The target is a bacteriocin immunity protein from Companilactobacillus, and the sequence used here may cover just one domain of it. Its binding site is a mostly helical surface where tyrosine and leucine side chains lie among polar and charged ones.

Target sequence: MKLNDNSEAKKVLSELYTDMNNAENVDTDGYCKELILSTYNLLDENYSLTHLFGKLKEDKKVLKALDGMGSGEDYMQKIDWMSHNPGFTVE

Starting binder, a helical miniprotein of 94 residues: SNIAEEQLRQLREERKMERRELNFLENVIHNIGERYGVSQREVDRLVDKLERAFRRGPRSARSAARELLRRIKESGKESEFYRQLIRVLERFLQ

In silico complex, binder last:
């Protein structure tokens, strides 16, 4: 049995989704909410957390949305951490 | 036939994706509940309602979310927890 725990990544994505949807005048076209959901759906596939969160970190619309959020800097730090730390897997 | 086998494989992948999206919504309910100090019993009750709506319908996360949203709005419950949950469900359904 493979012990693979993506729970922190799932938590970060679901919290970001929640806070982004509650922020005024952020992600009004819905691009970021769809990207967050699709990223969540890929967490149990053969993709590294570094790859998935690296793509979020580089997305200009994600960066713009985070700039419009009061919690945006905290989420940028979490995304950056995930993009450089593949060690969230539990043995 | 190979066509039937491919159609079954696609159905299984669609079912898997719908389950993942349902689990995503459940995580959202838990996160909002934690933020506003809602009891675990109330959060579990809402998750159970979402799961039942999923099983009784077309096994679609969006259909289950729509049913949960309808029930919440009909209940008339007013709290910051329910306002945030309604907003997130509406955005999910857009």
């Amino acid at each position: 049995m493979k012990l693979n725990d993506n729970s922190e990544a799932k938590k970060v994505l679901s919290e970001l989704y929640t806070d982004m949807n509650n922020a005024e005048n952020v992600d009004t076209d819905g691009y970021c909410k769809e990207l967050i959901l699709s990223t969540y759906n890929l967490l149990d596939e053969n993709y590294s957390l570094t790859h998935l969160f690296g793509k979020l970190k580089e997305d200009k619309k994600v960066l713009k949305a985070l700039d419009g959020m009061g919690s945006g800097e905290d989420y940028m730090q979490k995304i950056d951490w995930m993009s450089h730390n593949p060690g969230f897997t539990v043995e | 036939s190979n066509i039937a086998e491919e159609q079954l494989r696609q159905l299984r992948e669609e079912r898997k994706m719908e389950r993942r999206e349902l689990n995503f919504l459940e995580n959202v309910i838990h996160n909002i509940g934690e933020r506003y100090g809602v009891s675990q019993r109330e959060v579990d009750r809402l998750v159970d309602k979402l799961e039942r709506a999923f099983r009784r319908g077309p096994r679609s996360a969006r259909s289950a979310a729509r049913e949960l949203l309808r029930r919440i709005k009909e209940s008339g419950k007013e709290s910051e927890f329910y306002r945030q949950l309604i907003r997130v469900l509406e955005r999910f359904l857009q």

All structures and binding outcomes described here are computed predictions, and none comes from an experiment.

The starting binder meets the target mainly through helices 1 and 4. On helix 1, F24 nestles against the target's S14, Y17, L37 and Y40, with polar residues on either side. Helix 4 lies over the target's Y17, T18, N21 and N22. Each round makes substitutions in the best design so far and is judged against it.

Round 1 changes R to G at position 20 and F to Y at position 92, and the variant ranks lower. On helix 1, R20 forms a salt bridge with target E45 and a hydrogen bond to the backbone of target N41, while F92 on helix 4 only grazes target Y17 and L37. The variant cannot be placed reliably on the target. Glycine removes the side chain and tends to loosen a helix, a plausible cause, though the tyrosine may contribute.

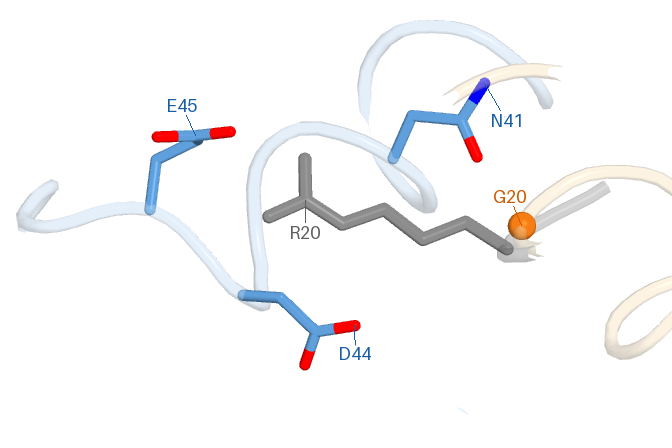
R to G at binder position 20, with the old side chain in gray, the new residue in orange and target N41, D44 and E45 in blue. Each close-up shows one of several predicted models, with close polar atoms joined by dashes; the discussion ignores those that don't recur across predictions.

Round 2 tries R to V at position 20 with Q to M at position 84. The predicted effect is negative, again with no dependable binding geometry. Valine cannot reproduce R20's polar contacts, nor methionine the hydrogen bond from Q84, on helix 4, to target N22. Hydrophobic side chains probably suit these polar edges poorly.

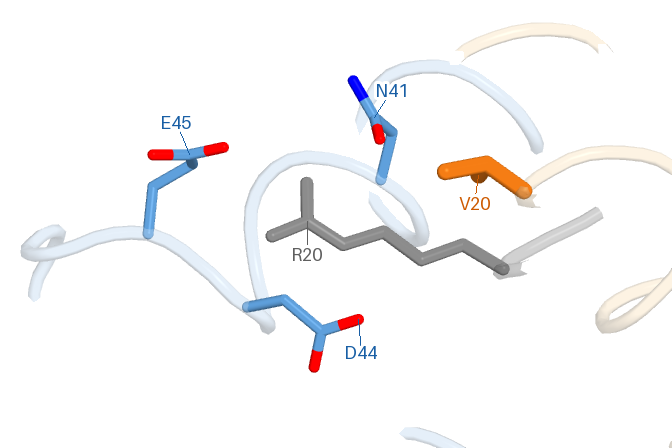
R to V at binder position 20, beside target N41, D44 and E45.

In round 3, N to G at position 27 and R to E at position 62 are together predicted to be damaging. N27 on helix 1 hydrogen-bonds to target Y40, and R62 on helix 3 pairs with target E34. The variant's placement is uncertain, but either a glycine within the helix or a negative charge facing a glutamate could account for the drop.

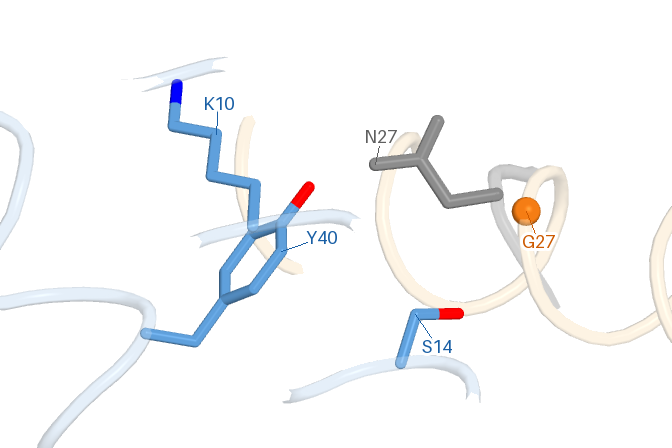
N to G at binder position 27, with target K10, S14 and Y40.

Round 4 changes N to D at position 23 and K to I at position 49, and the design ranks higher. Position 23 on helix 1 only brushes target Y40 with either residue, and position 49 on helix 2 has no lasting contact with the target. Binder Q84 even loses its hydrogen bond to target N22, so the contacts do not explain the gain. Both substitutions are carried forward.

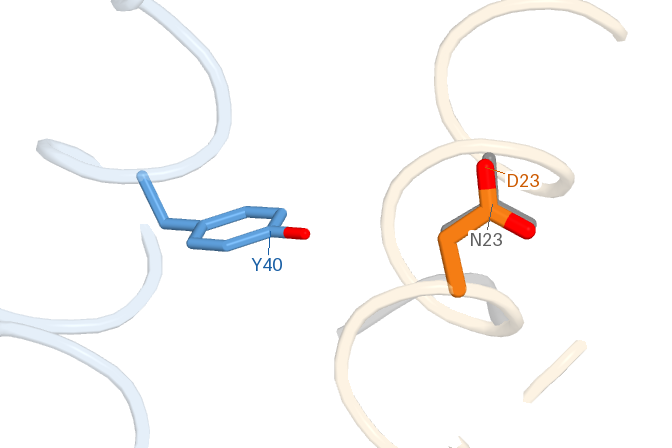
N to D at binder position 23, near target Y40.

Round 5 makes R to K at position 91 and Q to A at position 94, with a strongly negative predicted effect. R91 on helix 4 hydrogen-bonds to target N21, lies against N21 and K33, and engages both the charge and the backbone of target D27. The binder's terminal Q94 only skims target K33 and E34. No reliable complex emerges for the variant. Lysine keeps the charge but may fit this spot poorly without arginine's flat, branched tip, although its effect cannot be separated from the alanine's.

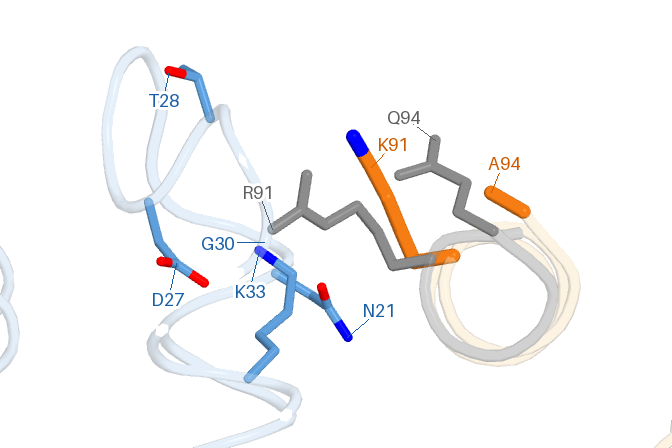
R to K at binder position 91 and Q to A at position 94, with target N21, D27 and K33.

Round 6, N to Y at position 31 plus V to L at position 88, ranks lower. Beforehand, N31 on helix 1 hydrogen-bonds to target S14 and rests on E15, while V88 on helix 4 covers target Y17 and T18. Afterwards the binder sits differently, with Y31 against target L37 and hydrogen-bonded to target E34, and L88 against target Y40. The larger side chains may not fit the original arrangement.

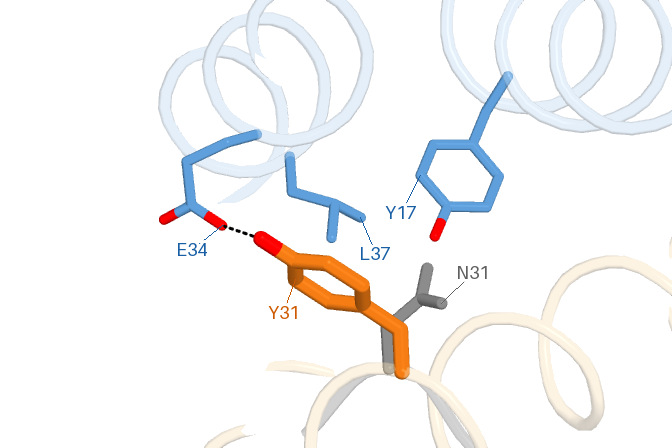
N to Y at binder position 31, with the earlier binder overlaid on the variant and target Y17, E34 and L37 drawn.

Round 7 brings V to T at position 88 and R to A at position 91, a pair predicted to be advantageous. T88 stays against target Y17 but no longer against T18, and A91 keeps only the packing on target N21. Elsewhere, binder Q84 regains its bond to target N22, the backbone of binder R87 bonds to target N21, and binder R20 settles against target E45. R91's elaborate network is thus dispensable in this setting, perhaps because a small residue lets helix 4 seat more snugly. Both substitutions are kept.

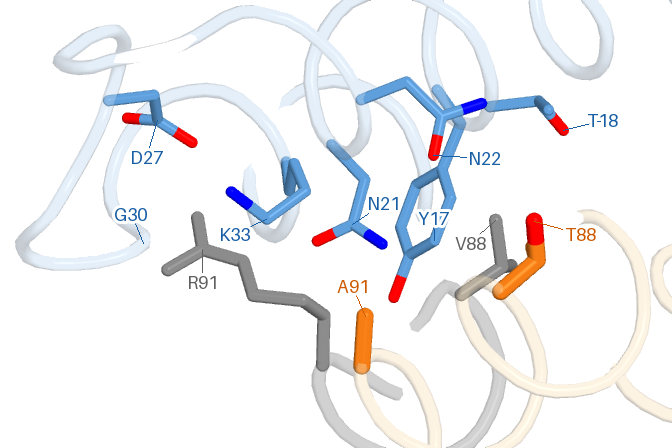
R to A at binder position 91 and V to T at position 88, with target Y17, T18, N21, N22 and D27.

Round 8 changes E to D at position 34 and F to V at position 92, and the predicted effect is negative. In the best design so far, binder E34 on helix 1 forms a salt bridge with target K11, despite the like charge of target E15 nearby. The shorter aspartate makes no stable contact. F92 now rests on target L37 and bonds through its backbone to target Y17, whereas valine simply lies against Y17. Binder A91 also leaves target N21. Lost reach at either position could be responsible.

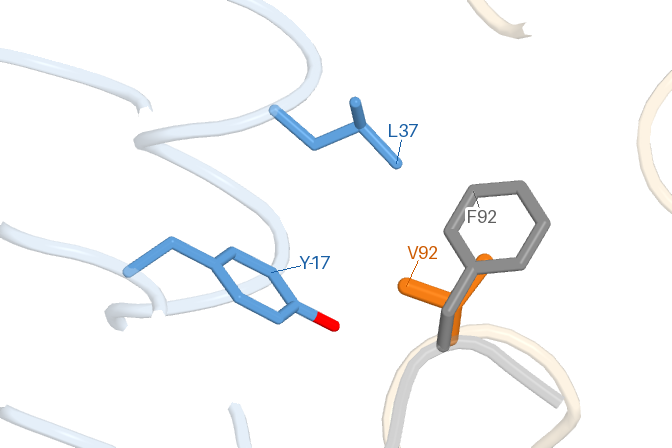
F to V at binder position 92, with target Y17 and L37.

With Q to D at position 84 and T to A at position 88, round 9 ranks far lower. Q84 had bonded to target N22 and T88 had leaned on target Y17, but the variant has no convincing placement. Both new side chains are shorter, which may leave helix 4 with too little hold on the target.

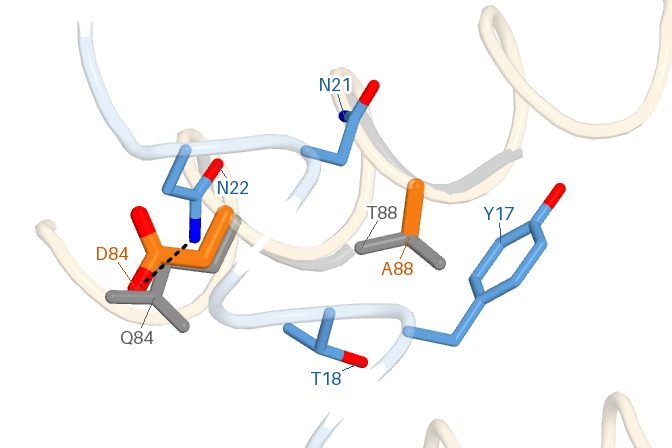
T to A at binder position 88 and Q to D at position 84, with target Y17, T18, N21 and N22.

Round 10 combines F to D at position 24 with R to Y at position 87 and is predicted to be severely damaging. F24 had filled the patch around target Y17, L37 and Y40, and R87 had contacted target N21 and N22. Where the variant would sit is unclear. Burying a carboxylate on a largely hydrophobic surface is costly, so position 24 is the likelier cause, though it is not tested alone.

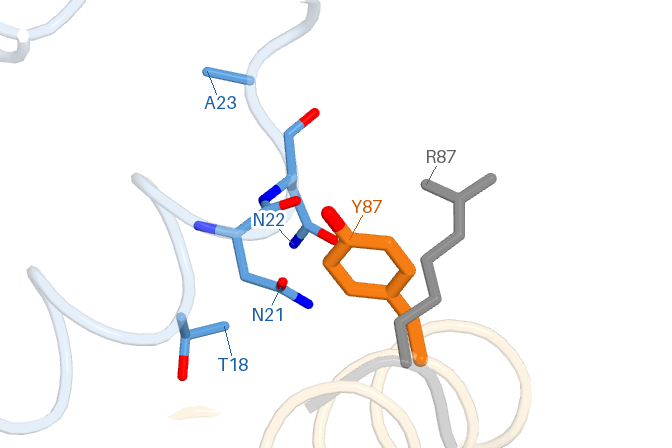
R to Y at binder position 87, overlaid on the earlier design's pose, with target T18, N21, N22 and A23.

Round 11 changes I to Q at position 32 and T to M at position 88, and it ranks lower. Position 32 on helix 1 still meets target T18, position 88 still meets target Y17, and binder V28 gains contact with target S14. These contacts offer no clear reason for the decline.

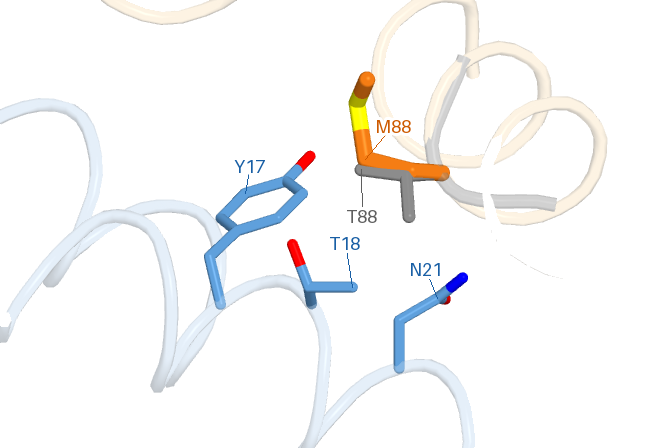
T to M at binder position 88, with target Y17, T18 and N21.

In round 12, V to S at position 28 and R to H at position 35 have a strongly negative predicted effect. Both lie on helix 1, where V28 lightly touches target S14 and T18, and R35 forms a salt bridge with target D19. The variant finds no trustworthy fit. Histidine, shorter and mostly uncharged, is probably a poor partner for the aspartate, and serine may remove useful hydrophobic bulk.

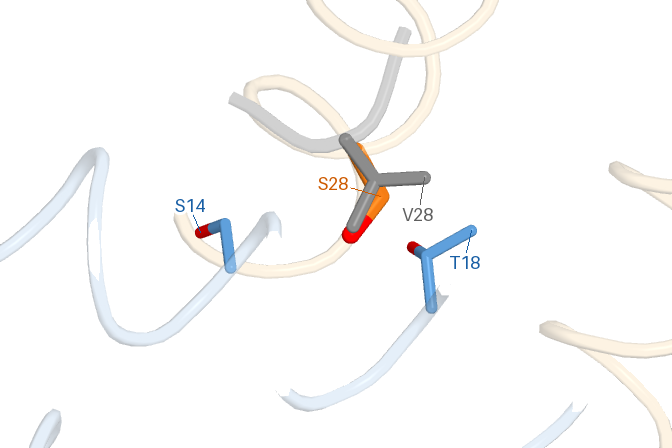
V to S at binder position 28, with target S14 and T18.

Round 13 revisits N to Y at position 31 and E to D at position 34, now together, and ranks much lower. The binder shifts again: Y31 bonds to target E34, replacing N31's contacts with target S14 and E15, and D34 lacks the bridge to target K11. Both variants carrying Y31 are repositioned, which suggests that the bulky ring drives the move.

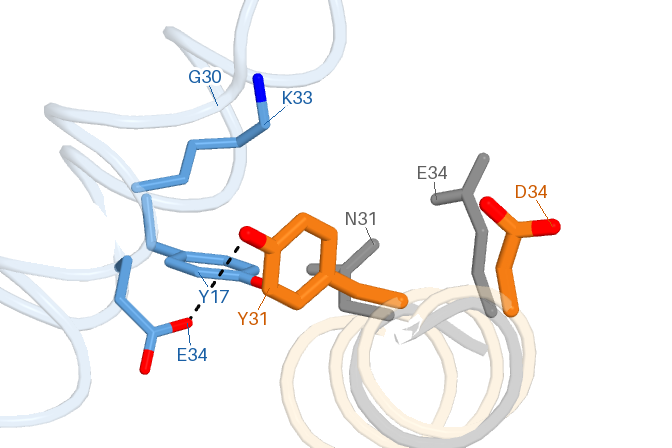
N to Y at binder position 31 and E to D at position 34, with the earlier binder overlaid on the variant and target Y17, G30, K33 and E34 drawn.

Round 14 makes D to I at position 23 and N to L at position 27, which is predicted to be damaging. Position 23 still only grazes target Y40. L27 trades the hydrogen bond to that tyrosine for packing against target K10, S14 and Y40, and binder R20 gains a backbone hydrogen bond with Y40. Broader contact apparently does not make up for replacing polar groups here.

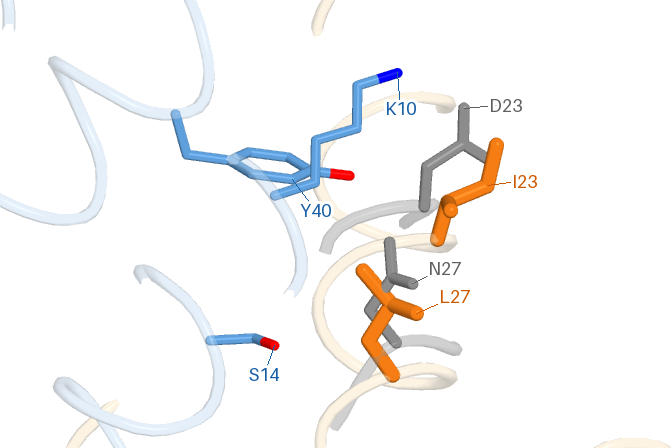
N to L at binder position 27 and D to I at position 23, with target K10, S14 and Y40.

Round 15 changes K to L at position 16 and D to R at position 23, and the variant ranks far lower. On helix 1, K16 had only slight contact with target E45, as D23 had with target Y40, and the new complex is too uncertain to read. Charge may matter, since one substitution removes a positive group near a glutamate and the other reverses a charge.

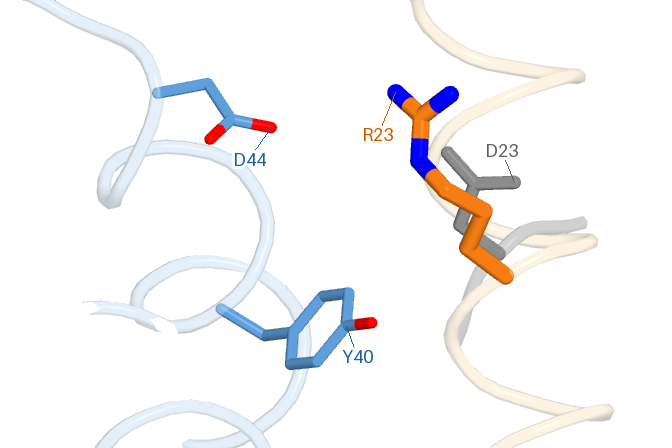
D to R at binder position 23, with target Y40 and D44.

For round 16, R to N at position 35 with T to M at position 88, the predicted effect is strongly negative. N35 loses the salt bridge and hardly reaches target T18 and D19, while M88 merely brushes target Y17 and N21. Binder N31 gains bonds to target S14 and T18, but binder I32, E34 and R87 lose their contacts with target T18, K11 and N21, respectively. Round 11 has the same methionine and a smaller drop, which points toward the loss of R35.

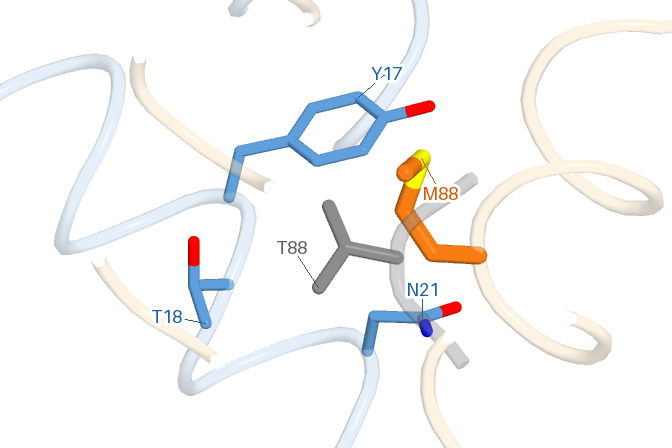
T to M at binder position 88, shown against target Y17, T18 and N21.

Round 17 pairs N to S at position 27 with R to Q at position 35 and is predicted to be highly damaging. Serine loses the hydrogen bond to target Y40, and glutamine offers target D19 a hydrogen bond in place of a salt bridge. Binder N31 again gains bonds to target S14 and T18, while binder I32, E34 and Q84 lose contacts. Every replacement of R35 comes with a large drop, suggesting that its charge and length matter, although each has a companion substitution.

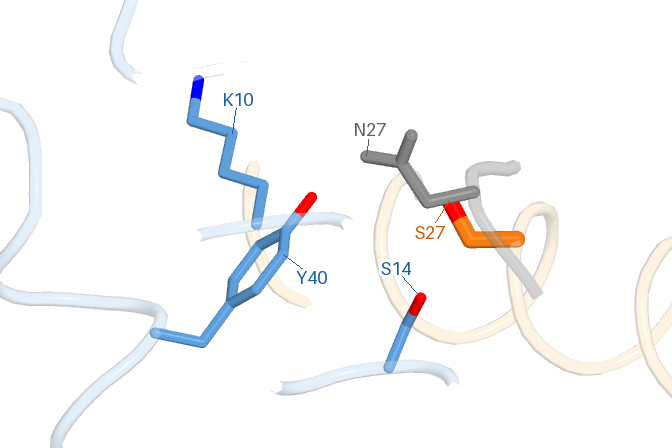
N to S at binder position 27, with target K10, S14 and Y40.

Round 18 changes K to R at position 16 and R to Q at position 20, and the design ranks far higher. R16 takes over the salt bridge with target E45 and the bond to the backbone of target N41. Q20 hydrogen-bonds to target D44 and the backbones of Y40 and L43, while lying against Y40 and N41. Binder E13 also no longer sits close to the like-charged target E45. The pair seems to cooperate, one preserving the old arginine's role while the other adds an amide suited to the end of a target helix and its adjoining loop. Both substitutions are kept.

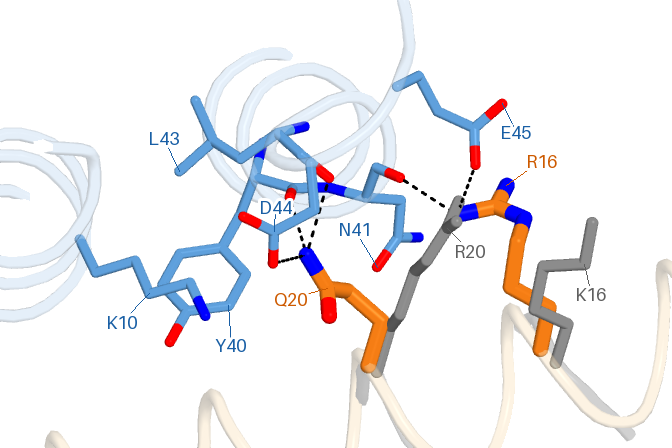
R to Q at binder position 20 and K to R at position 16, with target Y40, N41, L43, D44 and E45.

This is the best design overall, carrying D23 and I49 from round 4, T88 and A91 from round 7, and R16 and Q20 from round 18. It ranks far higher than the start, and its interface is predicted with confidence.

Final sequence: SNIAEEQLRQLREERRMERQELDFLENVIHNIGERYGVSQREVDRLVDILERAFRRGPRSARSAARELLRRIKESGKESEFYRQLIRTLEAFLQ

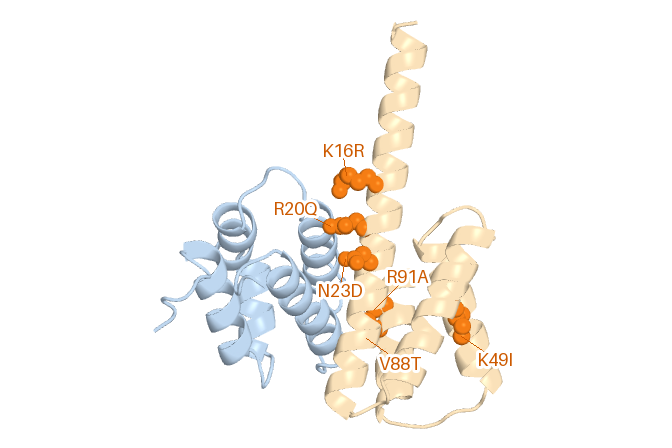
The whole final complex, with the target in pale blue, the binder in pale orange and side chains that differ from the start as orange spheres.

Because the substitutions come in pairs, preferences at single positions remain inferences. The predictions favor an aromatic anchor at binder position 24, against target Y17, L37 and Y40, flanked by polar side chains along helix 1. In the final model, binder E21 bonds to target N41, D23 to target K10 and Y40, N27 to target Y40 and N31 to target S14, while I32 rests on target T18. Long charged residues are favored at the ends of this stretch: R16 for target E45, with Q20 bonding to the neighboring loop, and binder E34 and R35 for target K11 and D19. On helix 4, they favor Q84 and R87 near target N21 and N22, compact residues at 88 and 91, and a large hydrophobic residue at 92 that reaches target L37. They disfavor a charge at the anchor, glycine in helix 1, hydrophobic replacements at 20 and 27, extra bulk at 31 or 88, and shorter side chains at 34 or 35 that give up the salt bridges.